Redesigning an antibody against a bacterial DUF4019 protein

The target is a bacterial DUF4019 domain-containing protein: MPGCLSVTVAILLLGSLSPVDASQAKEAAAVKAALRWLKLVDDGNYGESWQSASAYFKSVIDNDRWQQIISGVRWPLGTVLNRTQSSTTYATELPGAPDGEYVVIQFDTSFENKRLGIETVTPMKDPDGVWRVSGYFIK

The starting binder is an antibody Fv: VH: QVQLVQSGAEVKKPGASVKVSCKGSGYTPLSGIVHWVRQAPGQRLEWIGEITLYNGGTKYNQKFKGRVTLTVDISASTAYMELSSLRSEDTAVYYCARIMLIMLPMIWGQGTLVTVSS VL: DVVMTQSPLSLPVTPGEPASISCRSSQSVDLGKNLNYLNWYLQKPGQSPQLLIYGADIRDSGVPDRFSGSGSGTDFTLKISRVEAEDVGVYYCMQARKTPYTFGQGTKVEIK

Backbone model:
Amino acid sequence: MPGCLSVTVAILLLGSLSPVDASQAKEAAAVKAALRWLKLVDDGNYGESWQSASAYFKSVIDNDRWQQIISGVRWPLGTVLNRTQSSTTYATELPGAPDGEYVVIQFDTSFENKRLGIETVTPMKDPDGVWRVSGYFIK
Amino acid sequence: QVQLVQSGAEVKKPGASVKVSCKGSGYTPLSGIVHWVRQAPGQRLEWIGEITLYNGGTKYNQKFKGRVTLTVDISASTAYMELSSLRSEDTAVYYCARIMLIMLPMIWGQGTLVTVSS
Amino acid sequence: DVVMTQSPLSLPVTPGEPASISCRSSQSVDLGKNLNYLNWYLQKPGQSPQLLIYGADIRDSGVPDRFSGSGSGTDFTLKISRVEAEDVGVYYCMQARKTPYTFGQGTKVEIK
């Protein structure tokens, strides 16, 4: 990456991103953040999942309480057998959250002890411009 | 579970203002989003607005355009709703309710009766 | 504004019998697939509303399993499999998809 001189490549006469392209870029960044975060949860690294969550998430729940909740949710389910992204939805308003930029991501997920789970992971764009998880629940 | 405790009943004249408080119980900080809802006698519940405690952001039902102000004092763990230019139709029980995270359930205060009469 | 319409508005029941309440919204209250911003509340006489169901079909902690919710899009149902005396009160649906958040008219459940 440090050897990339792509600044001069910007002289290519490609137009700005369309609204569709910009939305897809935001969703892709959010999905990447969600999957990285889910790996922490899948590996039982619950403290780190709190540390890497959004500022809003951290303002609502402390690390110790989060670890109690998430272990209680995930322990009975066993390991993840399969996870398939089923939808993404960009939103600027969500109940239970401040206005901002969110991507609501749903996965069809099989666990050892729950064959038909639906995970909802909701990254938000933090004040520093980085996408971080702000919500997680399983039906 | 955290409880929300609201200030006591108020009697006001038309044209006055009322400020209702909503405090998180004990030392538990008030967090998340606080909603305000009212119920006039024999009427359905009506959403007034919300305040996000993280950044102070507010949203208001346009029905109350310019007459409602939501605020919070984080150090006191207390949210406030002020309704100005009161009318007799503002007579209602006013509730605060808290949402903690996306899709998590609301917790309601006990309600504050506000009576507006001349 | 999203208009919420409940049916019936009055529901006299015999204890032990089932009850069903319909809620219809004037536009979809879903966000994508499987996220239904539809809540059900019970307001017992003289009390604050209490949450029964959120997300259309998820029971709040401590709510008996005789309460169940279903539906999506614009059509939702609350069912009580066997009504008990403590279930009397006014039931409200509420949408939380778009501001202003709006409630149904209420369904008064009472013992006949």
């Amino acid at each position: 990456m440090p050897g990339c001189l792509s600044v001069t490549v910007a002289i290519l006469l490609l137009g700005s991103l369309s609204p569709v392209d910009a939305s897809q870029a935001k969703e892709a960044a959010a999905v990447k953040a969600a999957l990285r975060w889910l790996k922490l949860v899948d590996d039982g690294n619950y403290g780190e999942s709190w540390q890497s969550a959004s500022a809003y998430f951290k303002s609502v729940i402390d690390n110790d309480r989060w670890q109690q909740i998430i272990s209680g949710v995930r322990w009975p389910l066993g390991t993840v057998l399969n996870r398939t992204q089923s939808s993404t939805t960009y939103a600027t308003e969500l109940p239970g959250a401040p206005d901002g930029e969110y991507v609501v991501i749903q996965f069809d997920t099989s666990f050892e002890n729950k064959r038909l789970g639906i995970e909802t992971v909701t990254p938000m764009k933090d004040p520093d411009g980085v996408w971080r998880v702000s919500g997680y629940f399983i039906k | 579970q955290v409880q929300l405790v609201q200030s006591g009943a108020e009697v006001k004249k038309p044209g006055a203002s009322v400020k209702v408080s909503c405090k998180g119980s004990g030392y538990t900080p008030l967090s998340g989003i606080v909603h305000w809802v009212r119920q006039a006698p024999g009427q359905r519940l009506e959403w007034i607005g919300e305040i996000t405690l993280y950044n102070g952001g507010t949203k208001y039902n346009q029905k109350f355009k310019g007459r409602v102000t939501l605020t919070v004092d984080i150090s006191a763990s207390t949210a406030y709703m002020e309704l100005s230019s009161l009318r007799s139709e503002d007579t209602a029980v006013y509730y605060c309710a808290r949402i903690m995270l996306i899709m998590l359930p609301m917790i309601w205060g006990q309600g504050t009766l506000v009576t507006v009469s001349s | 504004d999203v208009v919420m319409t409940q049916s019936p508005l009055s529901l006299p029941v015999t204890p032990g019998e089932p009850a069903s309440i319909s809620c219809r919204s004037s536009q979809s209250v879903d966000l994508g697939k499987n996220l239904n911003y539809l809540n059900w509340y019970l307001q017992k006489p003289g009390q604050s509303p209490q949450l029964l169901i959120y997300g259309a079909d998820i029971r709040d902690s401590g709510v008996p399993d005789r309460f169940s919710g279903s539906g999506s899009g614009t059509d939702f149902t609350l069912k009580i499999s066997r009504v008990e005396a403590e279930d009397v009160g006014v039931y409200y649906c509420m949408q939380a998809r778009k501001t202003p958040y709006t409630f149904g008219q209420g369904t008064k459940v009472e013992i006949k």

The site spans a helix carrying Tyr56, Ser59 and Val60, a loop from Glu93 to Asp99, and strands bearing Val104, Thr120, Phe137 and Lys139. VH covers the helix and much of the loop, while VL meets Pro95 and the strands. Binder residues are marked VH or VL and numbered sequentially along each chain; unmarked residues belong to the target.

All structures, and all verdicts on whether binding improves, worsens or holds, are computed rather than measured. Each step is compared with the best design so far, called the baseline.

Step 1. What happens on changing VH isoleucine 99 to glutamate, VL glycine 32 to alanine and VL asparagine 34 to histidine? Result: The set is computed to be favorable and becomes the baseline. VH Glu99 still rests against Gly96 and adds a hydrogen bond to its backbone. The VL positions, previously in marginal contact, now engage: VL Ala32 meets Gln106, and VL His34 lies against Ile118 while its backbone hydrogen-bonds to Lys139. VL Asn36 also bonds to Lys139. Together these gains probably outweigh the loss of VL Leu35's contact with Thr120.

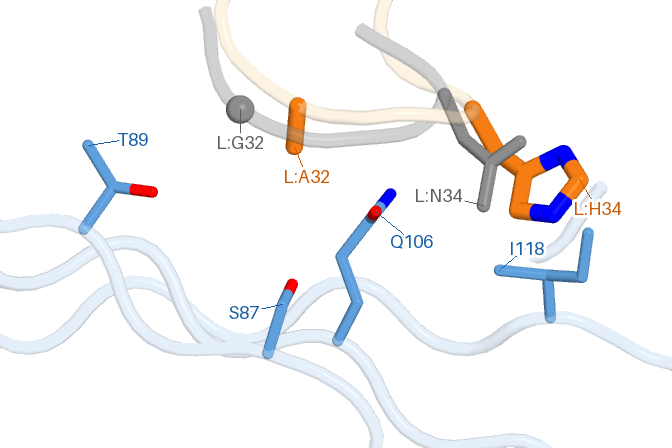
VL asparagine 34 to histidine and glycine 32 to alanine near Gln106 and Ile118, with old side chains gray, new ones orange and target residues blue. Each close-up shows one of several predicted models, with close polar atoms joined by dashes; the text counts only contacts that most of the models share.

Step 2. How does the design respond to VH leucine 101 to glycine and VH methionine 103 to glycine? Result: The pair is computed to be unfavorable. In the baseline, VH Leu101 touches Tyr56, Phe57, Val60 and Ser134, and VH Met103 leans on Phe137. Neither glycine holds a lasting contact. Losing hydrophobic packing with nothing in return is the likely cost, though the two changes need not share it equally.

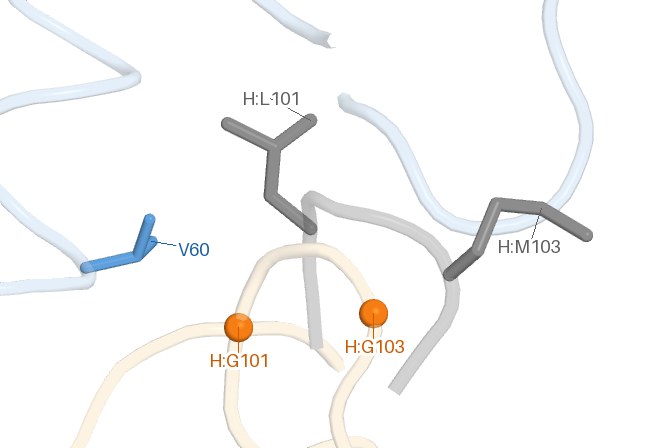
VH leucine 101 and methionine 103 to glycine near Val60, with the old binder laid onto the new pose.

Step 3. What about VL alanine 32 to lysine, VL isoleucine 58 to valine and VL arginine 97 to histidine? Result: This combination is computed to be unfavorable. VL Lys32 trades Gln106 for Ser87 and Thr89. VL Val58 keeps Lys139 and reaches Phe137, which VL Tyr54 now meets too, while VL His97 only grazes Pro95, as the arginine does. These contacts do not explain the decline.

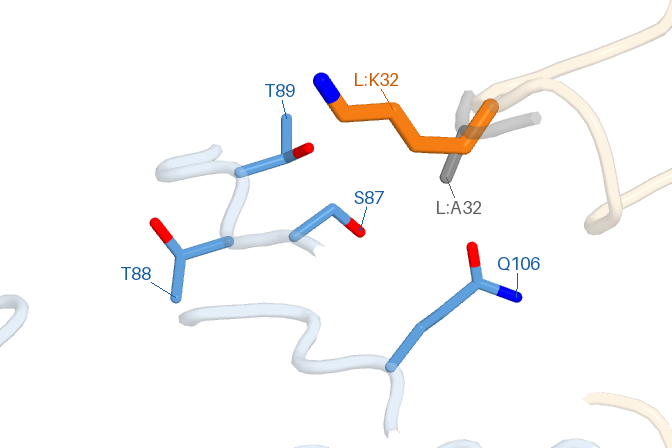
VL alanine 32 to lysine near Ser87, Thr89 and Gln106.

Step 4. What follows from VH isoleucine 33 to tyrosine with VL histidine 34 to serine? Result: Together they are computed to be unfavorable. VH Tyr33 keeps Gly96 and Ala97, adds Pro98 and hydrogen-bonds to the Ala97 backbone, and VL Ser34 adds a bond to Gln106. Nearby packing suffers, however: VH Thr52 loses Pro98, VH Tyr54 loses Ala55 and VH Glu99 loses Gly96. The large ring may gain its contacts by displacing its neighbors.

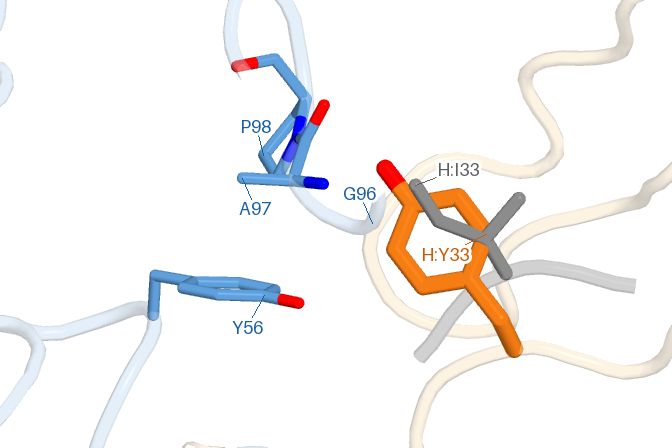
VH isoleucine 33 to tyrosine beside Gly96, Ala97 and Pro98.

Step 5. How do VH tyrosine 54 to methionine and VL tyrosine 37 to tryptophan fare? Result: The baseline stays, as the pair is computed to be unfavorable. VH Met54 retains Tyr56 and Ser59 but gives up Ala55, and VL Trp37 sits on Pro95 like the tyrosine it replaces. A flexible chain may cover the helix less well than a flat ring, though the bulkier tryptophan could also be responsible.

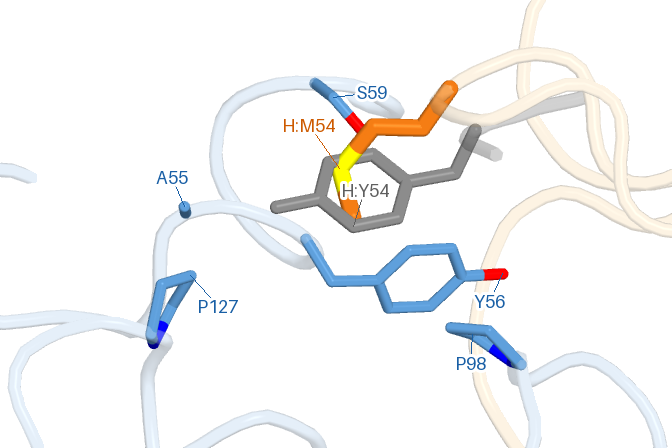
VH tyrosine 54 to methionine beside Ala55, Tyr56 and Ser59.

Step 6. What is the effect of VH tyrosine 54 to proline and VH leucine 101 to isoleucine? Result: The effect is computed to be unfavorable. VH Pro54 leaves Ala55 and Tyr56 and only brushes Ser59. VH Ile101 keeps Tyr56 and Val60 but loses Phe57 and Ser134, and the binder shifts on the target. Proline has little reach and restricts the backbone, so poorer coverage of the helix is a plausible cause.

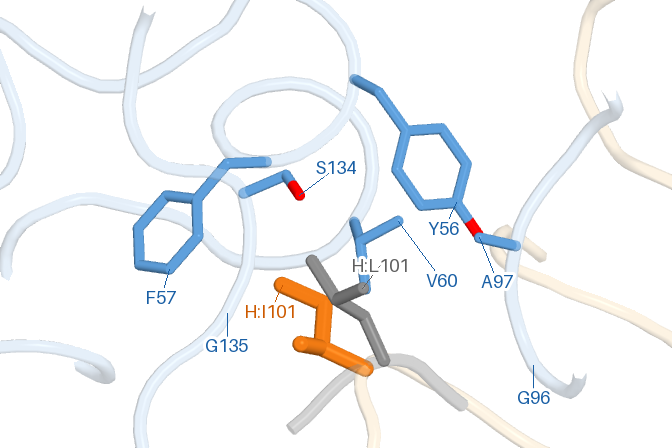
VH leucine 101 to isoleucine among Tyr56, Phe57, Val60 and Ser134.

Step 7. What comes of VH isoleucine 33 to arginine, VH asparagine 55 to leucine and VH lysine 59 to tyrosine? Result: The trio is computed to be strongly unfavorable. VH Arg33 holds Gly96 but loses Ala97, VH Leu55 drops a faint contact with Pro98, and VH Tyr59 cannot form the lysine's salt bridge to Asp99. As in step 4, VH Thr52 and VH Glu99 lose their packing against the target loop. Crowding and the missing charge pair may both contribute.

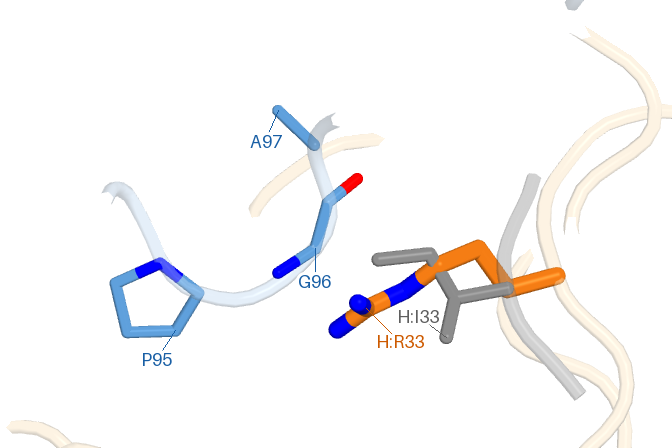
VH isoleucine 33 to arginine beside Pro95, Gly96 and Ala97.

Step 8. What if VH isoleucine 33 to tyrosine is paired with VH tyrosine 54 to asparagine? Result: This pairing is computed to be strongly unfavorable. VH Tyr33 again bonds to the Ala97 backbone, and again VH Thr52 and VH Glu99 lose their packing. The short VH Asn54 leaves Ala55 and scarcely reaches Tyr56 or Ser59. Disturbing both loop and helix may explain why the penalty exceeds that of step 4.

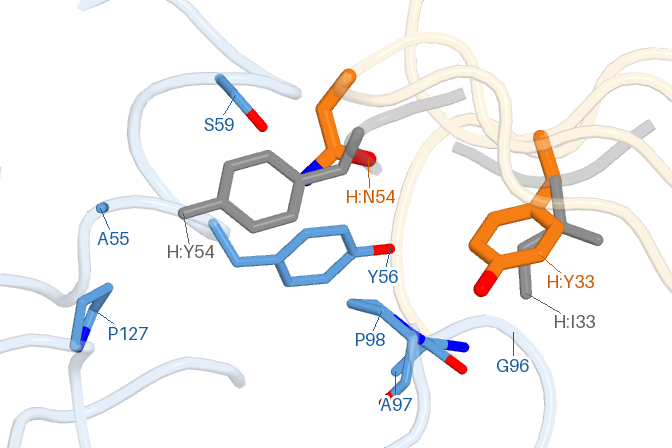
VH isoleucine 33 to tyrosine and tyrosine 54 to asparagine near Tyr56, Ser59 and Ala97.

Step 9. Where do VH leucine 101 to methionine and VL leucine 35 to isoleucine lead? Result: The variant is computed to be unfavorable. VH Met101 keeps Ser134 but leaves the helix for Ala97 and a backbone-to-backbone hydrogen bond with Gly96. VL Ile35 moves from Phe137 to Val104 and Gln106, and VL Asn36 loses its bond to Lys139. The new contacts apparently fail to repay the old.

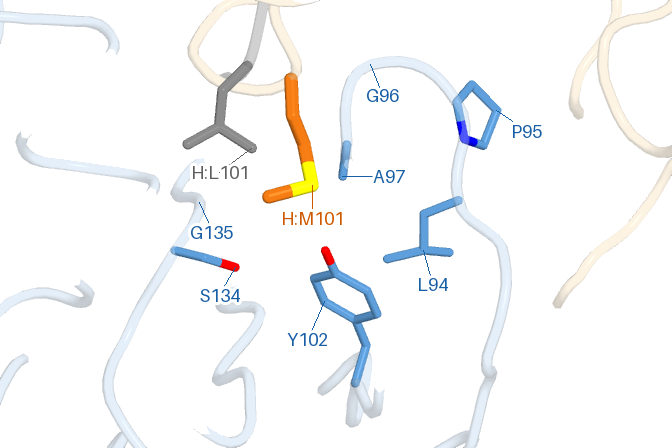
VH leucine 101 to methionine near Gly96, Ala97 and Ser134.

Step 10. How about VH asparagine 55 to serine with VL leucine 35 to phenylalanine? Result: These changes are computed to be strongly unfavorable. VH Ser55, like the asparagine, only skims Pro98. VL Phe35 keeps Phe137 and adds Val104 and Thr120, but neighboring VL Asn36 loses its bond to Lys139. The ring may strain this binder loop, although the contacts hardly account for so large a drop.

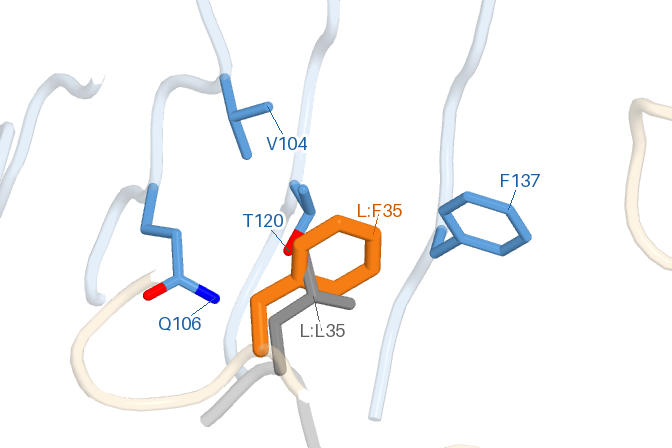
VL leucine 35 to phenylalanine beside Val104, Thr120 and Phe137.

Step 11. What do VH isoleucine 102 to tyrosine and VH methionine 103 to phenylalanine do? Result: They are computed to be roughly neutral and are not carried forward. VH Tyr102 touches Gly135 in place of Trp66, VH Phe103 preserves the contact with Phe137, and VH Glu99 loses its packing on Gly96. Phe137 seems to accept either hydrophobic partner.

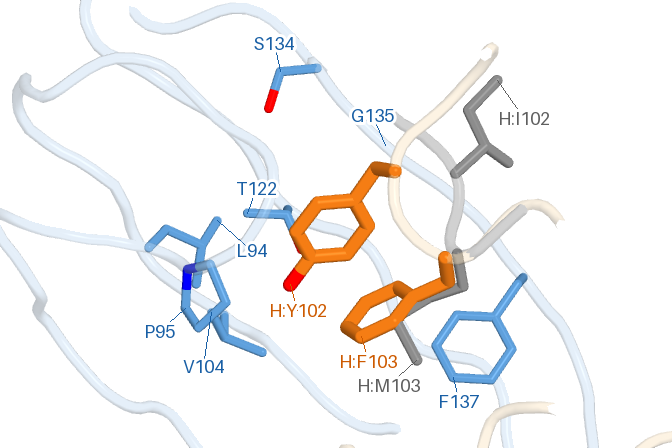
VH isoleucine 102 to tyrosine and methionine 103 to phenylalanine near Gly135 and Phe137.

Step 12. What happens with VH threonine 28 to asparagine and VH leucine 101 to glycine? Result: The pair is computed to be favorable, and both changes enter the baseline. Where the threonine has no stable contact, VH Asn28 hydrogen-bonds to the Ser59 backbone. VH Gly101 gives up the leucine's packing and VH Tyr54 loses Ser59, but VH Tyr27 gains Asp62 and VH Ile102 gains Ser134. Glycine may give its neighbors room to settle. It also appears in step 2, so its value probably depends on keeping VH Met103, adding VH Asn28, or both.

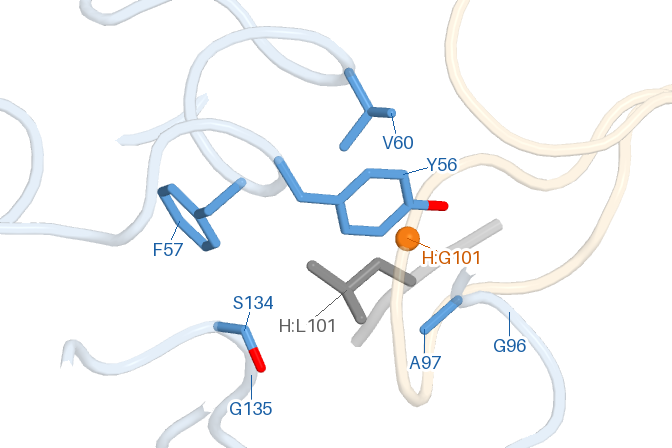
VH leucine 101 to glycine near Tyr56, Val60, Gly96 and Ser134.

Step 13. How does the design take VH methionine 100 to leucine and VH isoleucine 102 to methionine? Result: The exchange is computed to be unfavorable. VH position 100 hardly reaches Val60 either way. In this baseline VH Ile102 nestles among Leu94, Ala97, Tyr102, Ser134 and Gly135, whereas VH Met102 keeps only Ser134, suggesting that the branched shape fits better. VH Asn28 also loses its bond, although VH Tyr54 regains Ser59 and the VL His34 backbone bonds to Gln106.

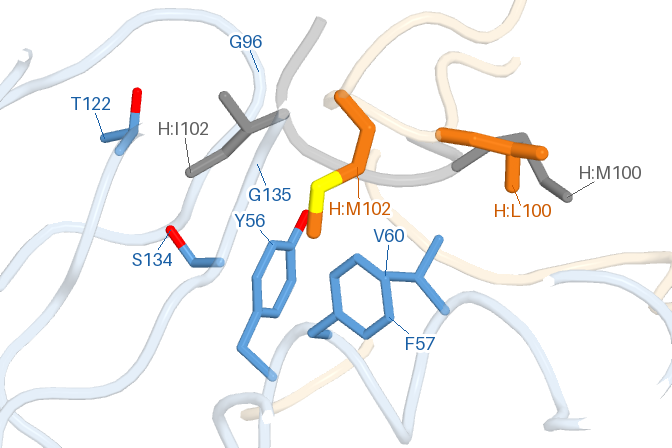
VH isoleucine 102 to methionine and methionine 100 to leucine near Val60, Ser134 and Gly135.

Step 14. What about VH glutamate 99 to glycine, VH glycine 101 to asparagine and VL leucine 35 to tyrosine? Result: As a group they are computed to be strongly unfavorable. VH Gly99 lets go of Gly96, and VH Asn101 makes only glancing contacts. VH Ile102 loses Ala97 and Ser134, and VH Asn28 loses its bond to Ser59. VL Tyr35 adds Val104 and VH Met100 settles on Val60, probably too little to offset such widespread losses.

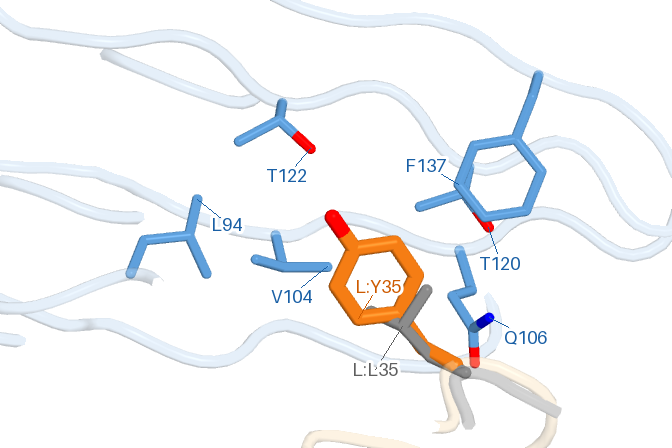
VL leucine 35 to tyrosine beside Val104, Thr120 and Phe137.

Step 15. What follows from VH arginine 98 to histidine, VL leucine 31 to arginine and VL leucine 35 to isoleucine? Result: The outcome is computed to be strongly unfavorable. The variant cannot be placed reliably on the target, so its contacts are unknown. In the baseline, VH Arg98 brushes Ser59 and Val60, VL Leu31 rests on Val104, and VL Leu35 meets Thr120 and Phe137. A charge beside nonpolar Val104 could be costly, but that is conjecture.

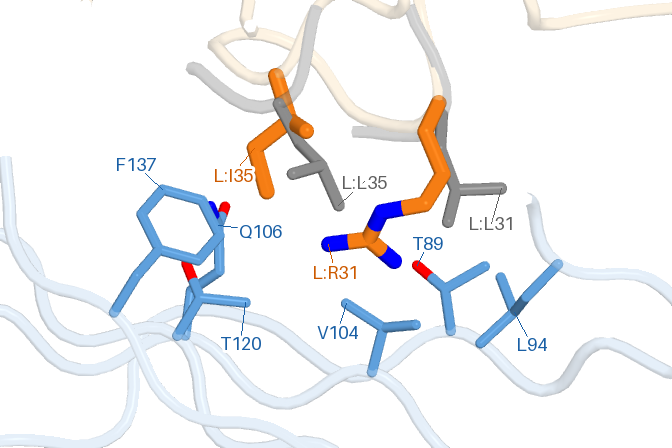
VL leucine 31 to arginine and leucine 35 to isoleucine near Val104, Thr120 and Phe137, with the variant laid onto the earlier pose.

Step 16. How do VL leucine 35 to valine and VL tyrosine 101 to arginine fare? Result: They are computed to be favorable and join the baseline. VL Val35 replaces packing against Thr120 and Phe137 with light touches on those residues, Val104 and Gln106. VL Arg101 grazes Pro95, as the tyrosine does, and also Gly96. The smaller valine may ease crowding, but the contacts offer no clear explanation.

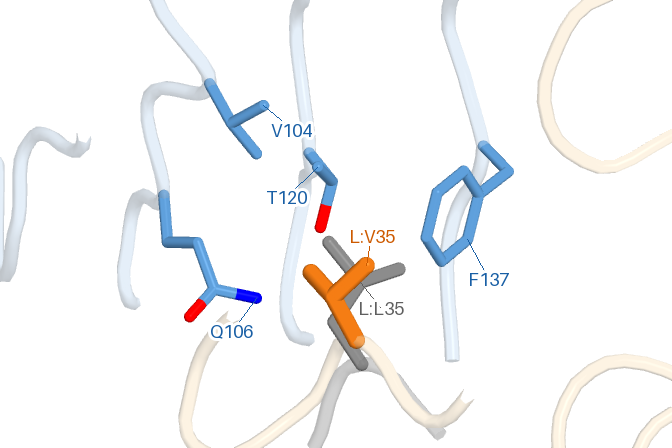
VL leucine 35 to valine near Val104, Gln106, Thr120 and Phe137.

The best design combines steps 1, 12 and 16: VH: QVQLVQSGAEVKKPGASVKVSCKGSGYNPLSGIVHWVRQAPGQRLEWIGEITLYNGGTKYNQKFKGRVTLTVDISASTAYMELSSLRSEDTAVYYCAREMGIMLPMIWGQGTLVTVSS VL: DVVMTQSPLSLPVTPGEPASISCRSSQSVDLAKHVNYLNWYLQKPGQSPQLLIYGADIRDSGVPDRFSGSGSGTDFTLKISRVEAEDVGVYYCMQARKTPRTFGQGTKVEIK

It carries VH Asn28, VH Glu99, VH Gly101, VL Ala32, VL His34, VL Val35 and VL Arg101. It is computed to be far more favorable than the start, with a confidently predicted interface.

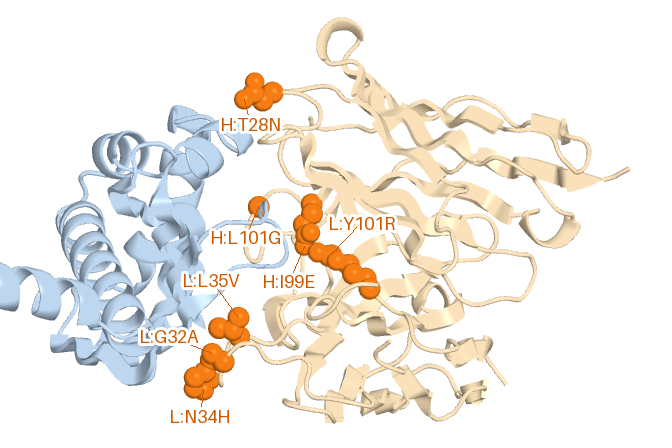
The final complex, with the target pale blue, the binder pale orange and side chains that differ from the start as orange spheres.

What does this target want from a binder? Every step combines changes, so preferences at single positions are inferences. At the target loop, the predictions favor compact hydrophobic side chains at VH Ile33 and VH Ile102, with VH Thr52 on Pro98 and the VL Tyr37 ring on Pro95. Polar partners complete the fit: VH Glu99 bonds to the Gly96 backbone, and positive VH Lys59 pairs with Glu93 and Asp99.

Along the helix, they favor aromatic rings at VH Tyr27 and VH Tyr54, plus small hydrogen-bond donors, VH Asn28 and VH Ser31, facing the Ser59 backbone. On the strands, they favor hydrophobic cover for Phe137 from VH Met103 and for Val104 from VL Leu31. Lys139 takes a salt bridge from VL Asp57 and hydrogen bonds from VL Asn36 and the VL His34 backbone.

The predictions disfavor designs that enlarge VH position 33, remove the aromatic ring at VH position 54, strip both VH positions 101 and 103 to glycine, or put isoleucine or an aromatic ring at VL position 35. Above all, they suggest judging a new side chain by what its neighbors gain or lose as well as by the contacts it makes itself.